A methionine in a loop near the end of the chain shares a patch of surface with leucines and threonines on nearby strands, and with a pair of arginines in another loop. That patch is our site, and the target is ribosome-binding factor A from the Patescibacteria group.

The target sequence: MPRDQIHRDERFISALSAAAAQFINRESNRRSLITVTKVHITDGGKTAQIFVSVLPKEQTHAVADFLSRQRQEFLVFLKTQARLHTVPRVTFLPDPDMGESVEGNGVT

The starting design, a helical minibinder of 70 residues: SSAKEEFEENLKDLREALPPKNADKVEKILRKFLKEGKLSPEEIKELRDLVPANLKFDVIKIVRIAEKIN

The predicted pose of the binder on its target:
């Protein structure tokens, strides 16, 4: 990857991570602690995977489903509040490195 | 280092970064999790309220270390 592309991705990843954290923090009624752990840019910048960790761990599926249902609200938030002019397709996923993958859990 | 040593070191670092007024309560909650393997909804809300956003990842990291001990 070109050096200029790496720096642009890093700034974009940082902005997207901060915006996701702000959006998630608006959820005052949740009985879980949710944090963004990493963001991956894929498909040449067309798609962003936003990884989350959840406490308690048992709420991970419910949180991922909730955030997926909120995808359009998040995209509006990105454009209006976070002032990101180019927004990728966003996918919210449990962070497998934090033991939160539904497929890697060993119990389905 | 052992998983217990990792827990203690990460907890020490978290305490030093937290607002001093919050540190004792946060530690108590995390040690309860280490001992019992679960937290009540009220304790999770307390962690959410007492821990600044930039330190919430560190809290979850400590929880995951505690899960490896158990």

Every structure and every shift in binding here comes from a computational prediction, and none is measured.

The binder meets the target with its third and fourth helices. From helix 3, I44 lies against the target's S32, L55 and P56. From helix 4, I60 rests across the target's strands and touches that methionine, M98. Each variant is built on the best design so far, the working design, and compared with it.

We begin with E42->Y + L47->K + R64->W. In helix 3, E42 forms a salt bridge with target R31, and L47 grazes target L33 and L55. In helix 4, R64 hydrogen-bonds to the target backbone at V54 and M98, lies against K57 and M98, and pairs with E100. Predicted affinity falls steeply, and the model cannot place the binder reliably. Lost charge pairs or a lysine beside leucines could be responsible.

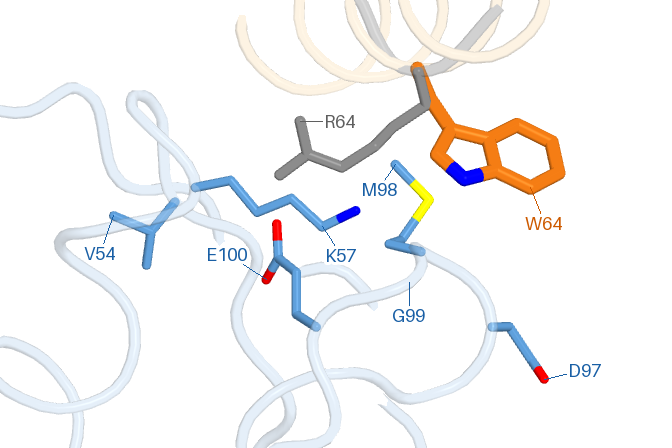
R64->W, overlaid on the earlier pose near target V54, M98 and E100, with the old side chain gray, the new one orange and target residues blue. Dashes in these pictures mark polar contacts in a single prediction; some don't hold up in repeat predictions, and the text doesn't count them.

E42->D + R48->E + R64->L alters the same two salt bridges, along with helix 3's R48, which hydrogen-bonds to the target backbone at R30 and S32. The variant scores far below the working design, and no dependable complex emerges. Neither glutamate nor leucine can donate arginine's side-chain hydrogen bonds, a plausible cost, though the changes cannot be separated.

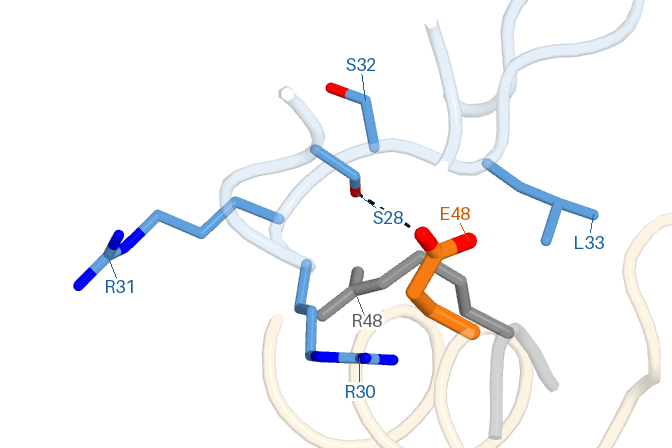
R48->E beside target R30, R31 and S32.

E42->R, alone, reverses the charge that pairs with target R31. The prediction is essentially level, and the change is not kept. The arginine finds no lasting partner, which suggests that this salt bridge is dispensable.

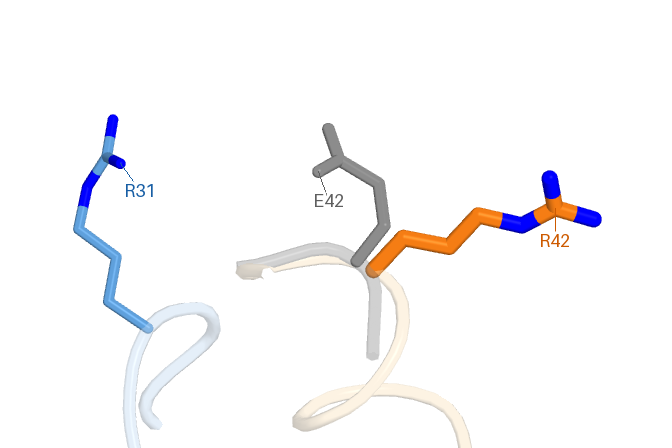
E42->R with target R31.

Now take I44->M + F57->G + K61->H. I44 touches target S32, L55 and P56, while in helix 4, F57 covers target T35, T37 and M98, and K61 brushes that methionine. This comes out far behind in the prediction. M44 retains only target L55, G57 scarcely reaches target T35, and H61 has no stable contact. Lost packing is a likely cause, and glycine may also loosen the helix.

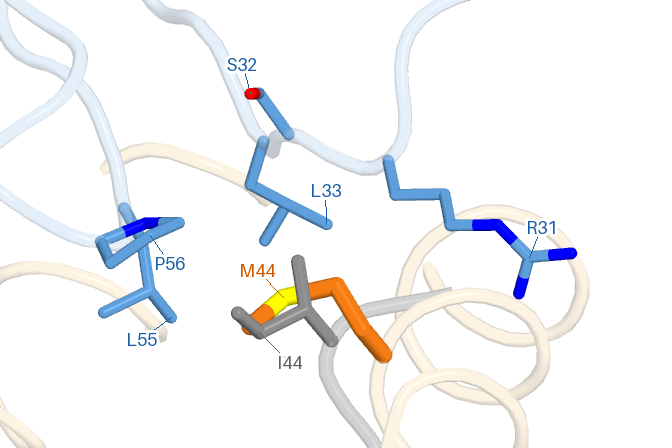
I44->M among target S32, L55 and P56.

I44->M + L47->P + E67->K changes the same isoleucine, the leucine skimming target L33 and L55, and a helix 4 glutamate paired with target K57. It ranks far worse, with no trustworthy placement of the binder. Proline may disrupt helix 3 and the new lysine may repel the target's, but neither effect is isolated.

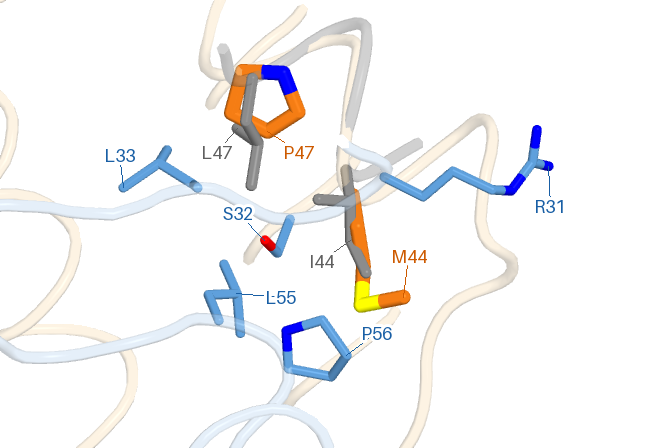
I44->M + L47->P, overlaid on the earlier pose near target L33, L55 and P56.

R64->F replaces just the arginine that links to the target's V54, M98 and E100. Predicted affinity drops sharply. The ring lies against target D97 and M98 without the hydrogen bonds or salt bridge, and binder I44 and I60 lose some packing. Nonpolar bulk appears to be a poor substitute for those polar links.

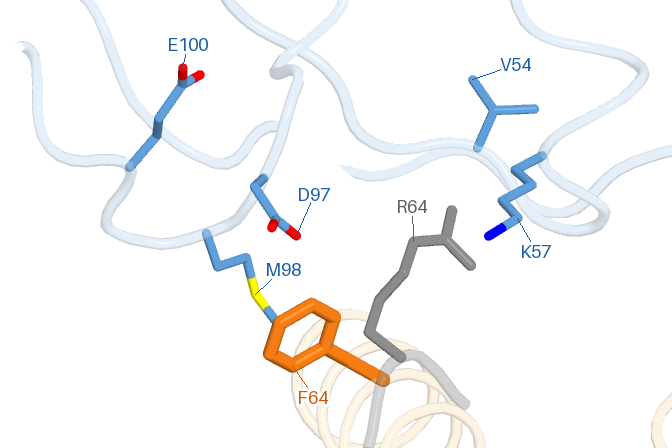
R64->F near target V54, D97, M98 and E100.

K56->I + F57->V + R64->Q falls entirely within helix 4, where K56 leans on target L33, F57 spans target T35, T37 and M98, and R64 holds the target backbone. The variant scores below the working design. I56 still meets target L33, but V57 keeps only target T35, and Q64 only target M98. The shorter side chains at 57 and 64 probably give up useful reach.

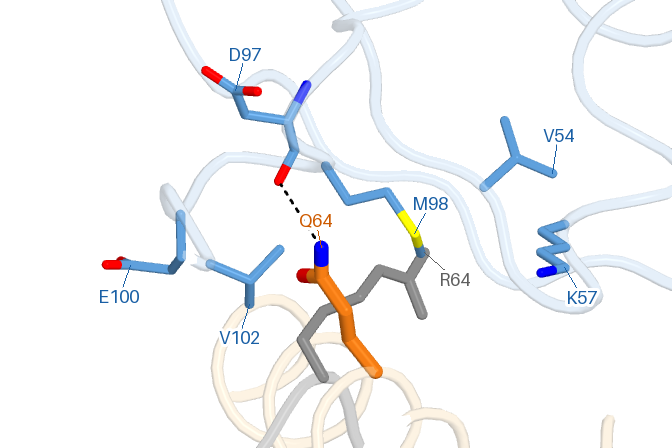
R64->Q with target V54, M98 and E100.

L47->F + K56->H + F57->Y changes two binder residues beside target L33 and the ring over target T35, T37 and M98. It ranks about the same, so the starting sequence remains our working design. F47 settles against target L33 and L55, H56 stays on L33, and Y57 keeps its packing, with a backbone hydrogen bond to target T35. Rings seem tolerated here, though the added contacts bring no clear gain.

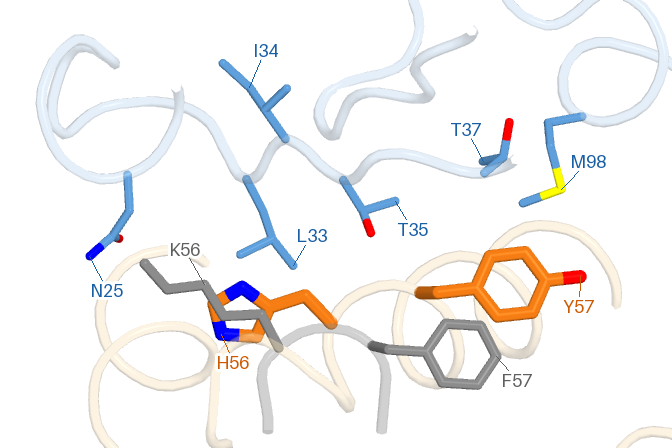
F57->Y + K56->H near target L33, T35, T37 and M98.

I44->N puts a polar amide where isoleucine meets target S32, L55 and P56. In the prediction it lands far behind. Asparagine still touches target L55 and P56 but leaves S32, and binder I60 loses target M98. A likely reason is that an amide sheds water to sit against these nonpolar residues and gets no hydrogen bond in return.

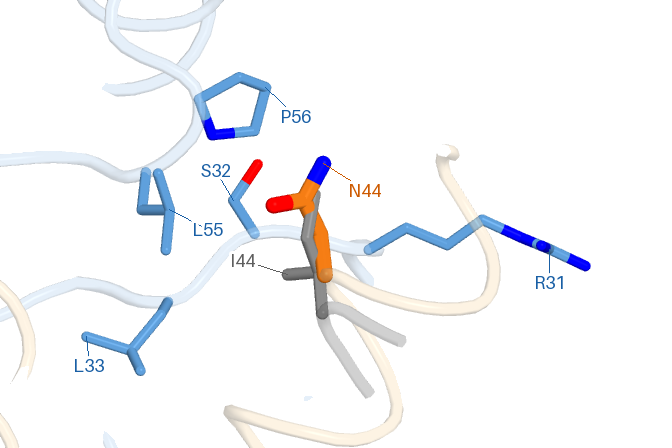
I44->N beside target S32, L55 and P56.

K56->Y swaps the lysine resting on target L33 for tyrosine. Predicted affinity rises, and this becomes the working design. The partner is still target L33, and binder R48 even loses its bond to the backbone of target R30, so the contacts alone do not explain the gain. Perhaps a ring covers the leucine better than a flexible, charged chain does.

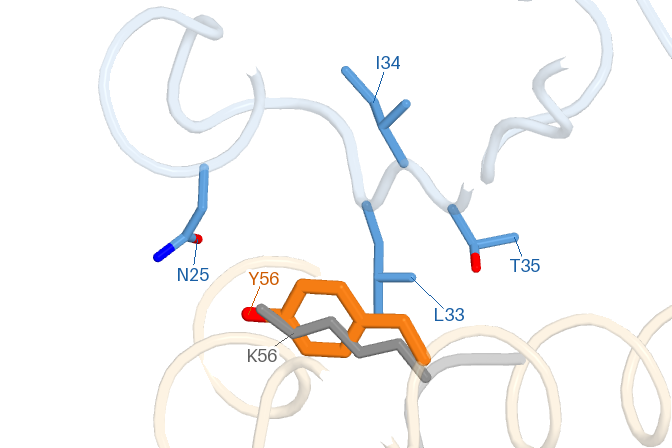
K56->Y near target N25, L33 and T35.

Next is R64->I. In the new working design, R64 hydrogen-bonds to the target backbone at V54 and P96 and lies along K57 and M98. The variant ranks worse. Isoleucine touches only target M98, which again points to the value of arginine's length and hydrogen-bond donors.

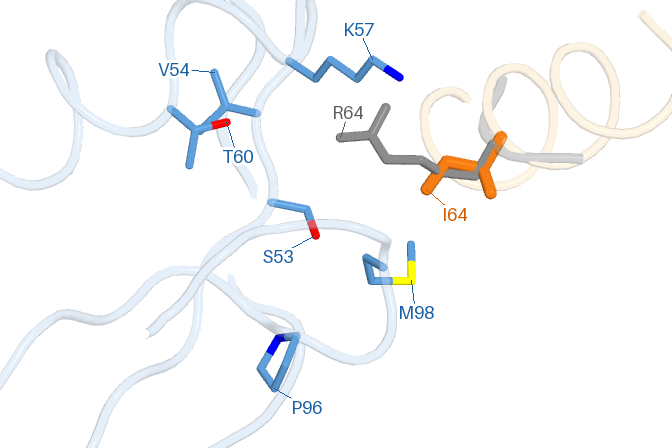
R64->I among target V54, K57, P96 and M98.

E67->F replaces the glutamate that lies against target K57 and pairs with its charge. The result scores far below the working design. Phenylalanine makes no persistent contact, and binder F57 loses a backbone hydrogen bond that it makes to target T35 in the working design. This salt bridge seems to matter much more than the one at binder position 42.

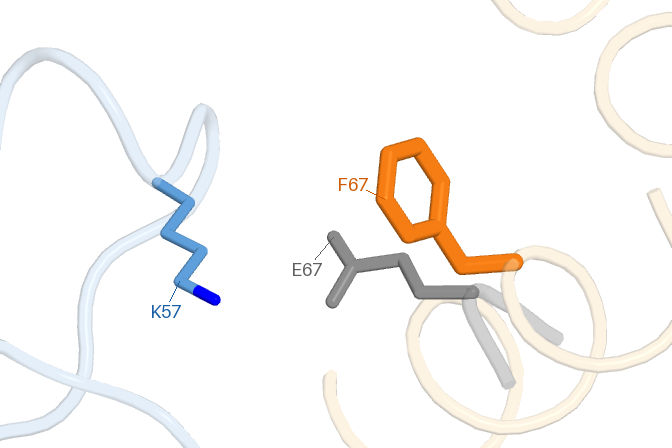
E67->F with target K57.

A53->Q lengthens a helix 4 residue that has no regular contact with the target. Predicted affinity holds steady, and the change is set aside. Glutamine reaches the target's helix, touching A21 and N25 and hydrogen-bonding to the A21 backbone, while binder F57 loses its bond to target T35. The gain and loss may cancel.

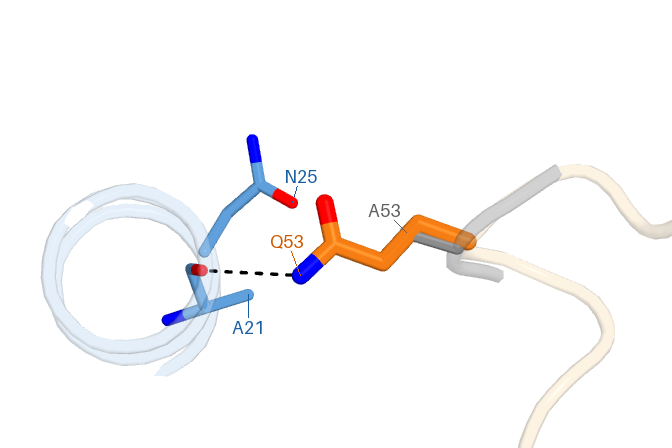
A53->Q beside target A21 and N25.

K45->E reverses the charge of a helix 3 lysine that just reaches target R30. It comes out ahead in the prediction and joins Y56 in the working design. The glutamate forms salt bridges with target R30 and R31, and binder L39, P41 and I44 pick up packing. An acid presumably suits this arginine pair better than another positive charge.

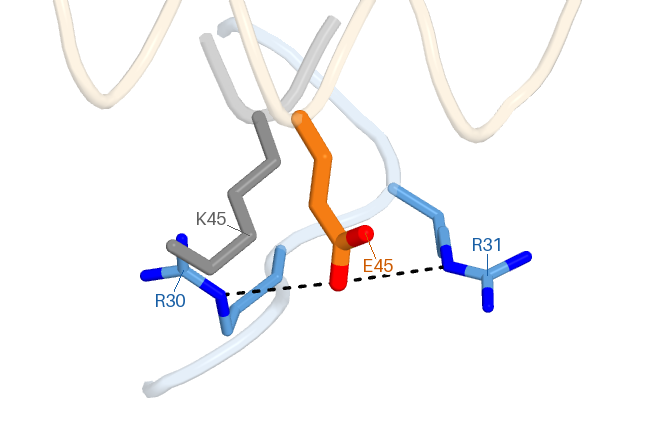
K45->E with target R30 and R31.

R48->K keeps the charge of a residue that now hydrogen-bonds to the target backbone at N29 and S32 and touches target L33 and the positively charged R30. The ranking barely moves, and arginine stays. Lysine preserves those backbone bonds and similar packing, so the two appear interchangeable here.

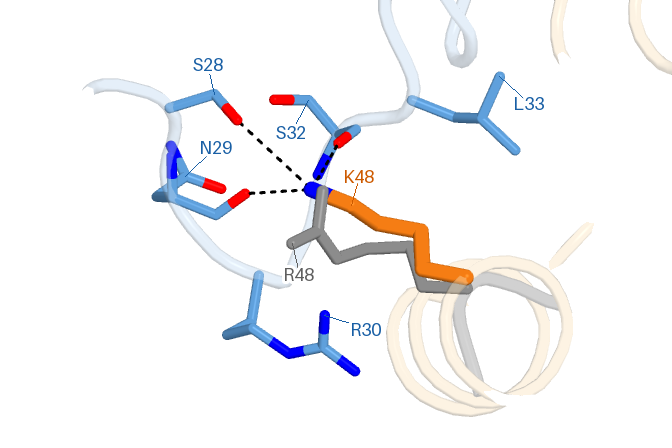
R48->K near target N29, R30, S32 and L33.

I44->Y + L47->I + D49->N is confined to helix 3. I44 touches target R31, S32, L55 and P56, L47 lightly meets target L33 and L55, and D49 forms a salt bridge with target R30. Predicted affinity falls. Y44 trades target S32 for L33, I47 rests on that same leucine, and N49 offers target R30 a hydrogen bond in place of the charge pair. Either the lost charge or the larger ring could account for the decline.

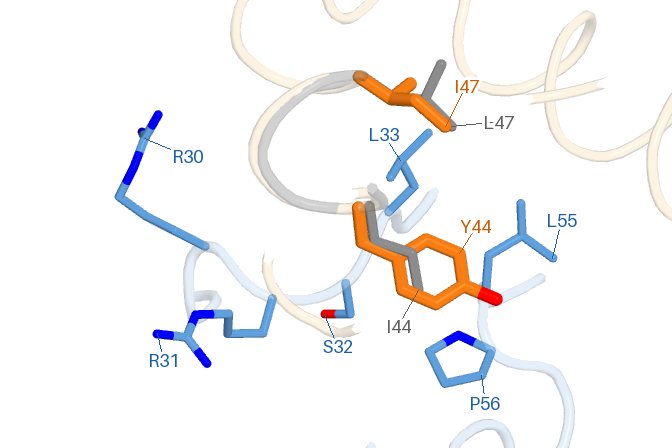
I44->Y + L47->I among target R31, L33, L55 and P56.

In R48->Y + A53->Q + F57->Y, the outgoing residues are the arginine bonded to target N29 and S32, the alanine now grazing target N25, and the phenylalanine over target T35, T37 and M98. The variant scores above the working design, and all three changes are carried forward. Y48 lies against target S28 and R30, Q53 again bonds to the backbone of target A21, and Y57 keeps the old ring's partners. Removing a positive charge beside target R30 may help, but that change is never tested alone. The other two appeared earlier in level variants, on different backgrounds, so the credit belongs to the combination.

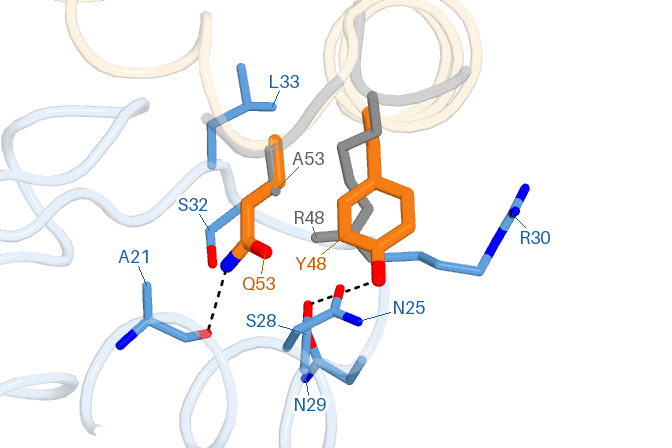
R48->Y + A53->Q near target A21, N25, S28 and R30.

Y48->W + D49->W + I60->F enlarges the tyrosine on target S28 and R30, the aspartate paired with R30, and the isoleucine amid target L33, T35, S53, V54, L55 and M98. It ranks worse and is dropped. W48 hydrogen-bonds to target S28, W49 touches target R30 without a salt bridge, and F60 keeps the same neighbours. Meanwhile, binder Y57 loses target T35, V59 loses target L33, and R64 loses its bond to target V54. The added bulk may displace helix 4, and the missing charge may also contribute.

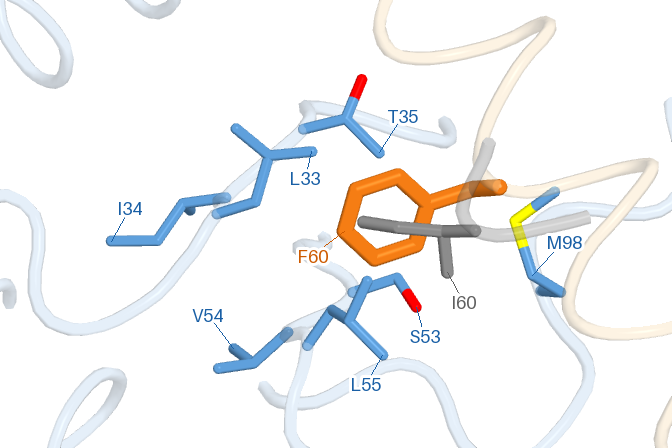
I60->F among target L33, T35, V54, L55 and M98.

The best design overall therefore carries K45->E + R48->Y + A53->Q + K56->Y + F57->Y. It ranks far better than the start, and its interface is predicted with confidence.

Its sequence: SSAKEEFEENLKDLREALPPKNADKVEKILRKFLKEGKLSPEEIEELYDLVPQNLYYDVIKIVRIAEKIN

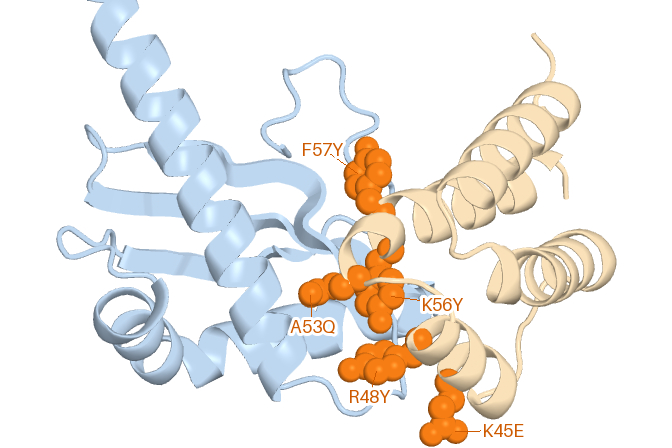
The whole final complex, with the target pale blue, the binder pale orange and side chains that differ from the start as orange spheres.

So what does this target want from a binder? The predictions favor a nonpolar centre over the target's L33, L55 and M98, supplied by isoleucines at binder positions 44 and 60, tyrosine at 56 and an aromatic ring at 57. The evidence for 57 and 60 comes only from combined changes.

Around that centre, they favor arginine at binder position 64 to hydrogen-bond to the target backbone, glutamate at 67 to meet target K57, and acids facing target R30, clearly at 45 and more tentatively at 49. Tyrosine at 48 and glutamine at 53 are favored as a set with tyrosine at 57, while position 42 tolerates a charge reversal.

The predictions argue against a small polar residue at 44, nonpolar replacements at 64 or 67 and, less certainly, glycine or proline in the contacting helices or several enlargements at once. They favor matching each side chain's chemistry to its part of the target, since extra contacts alone can leave predicted affinity unchanged.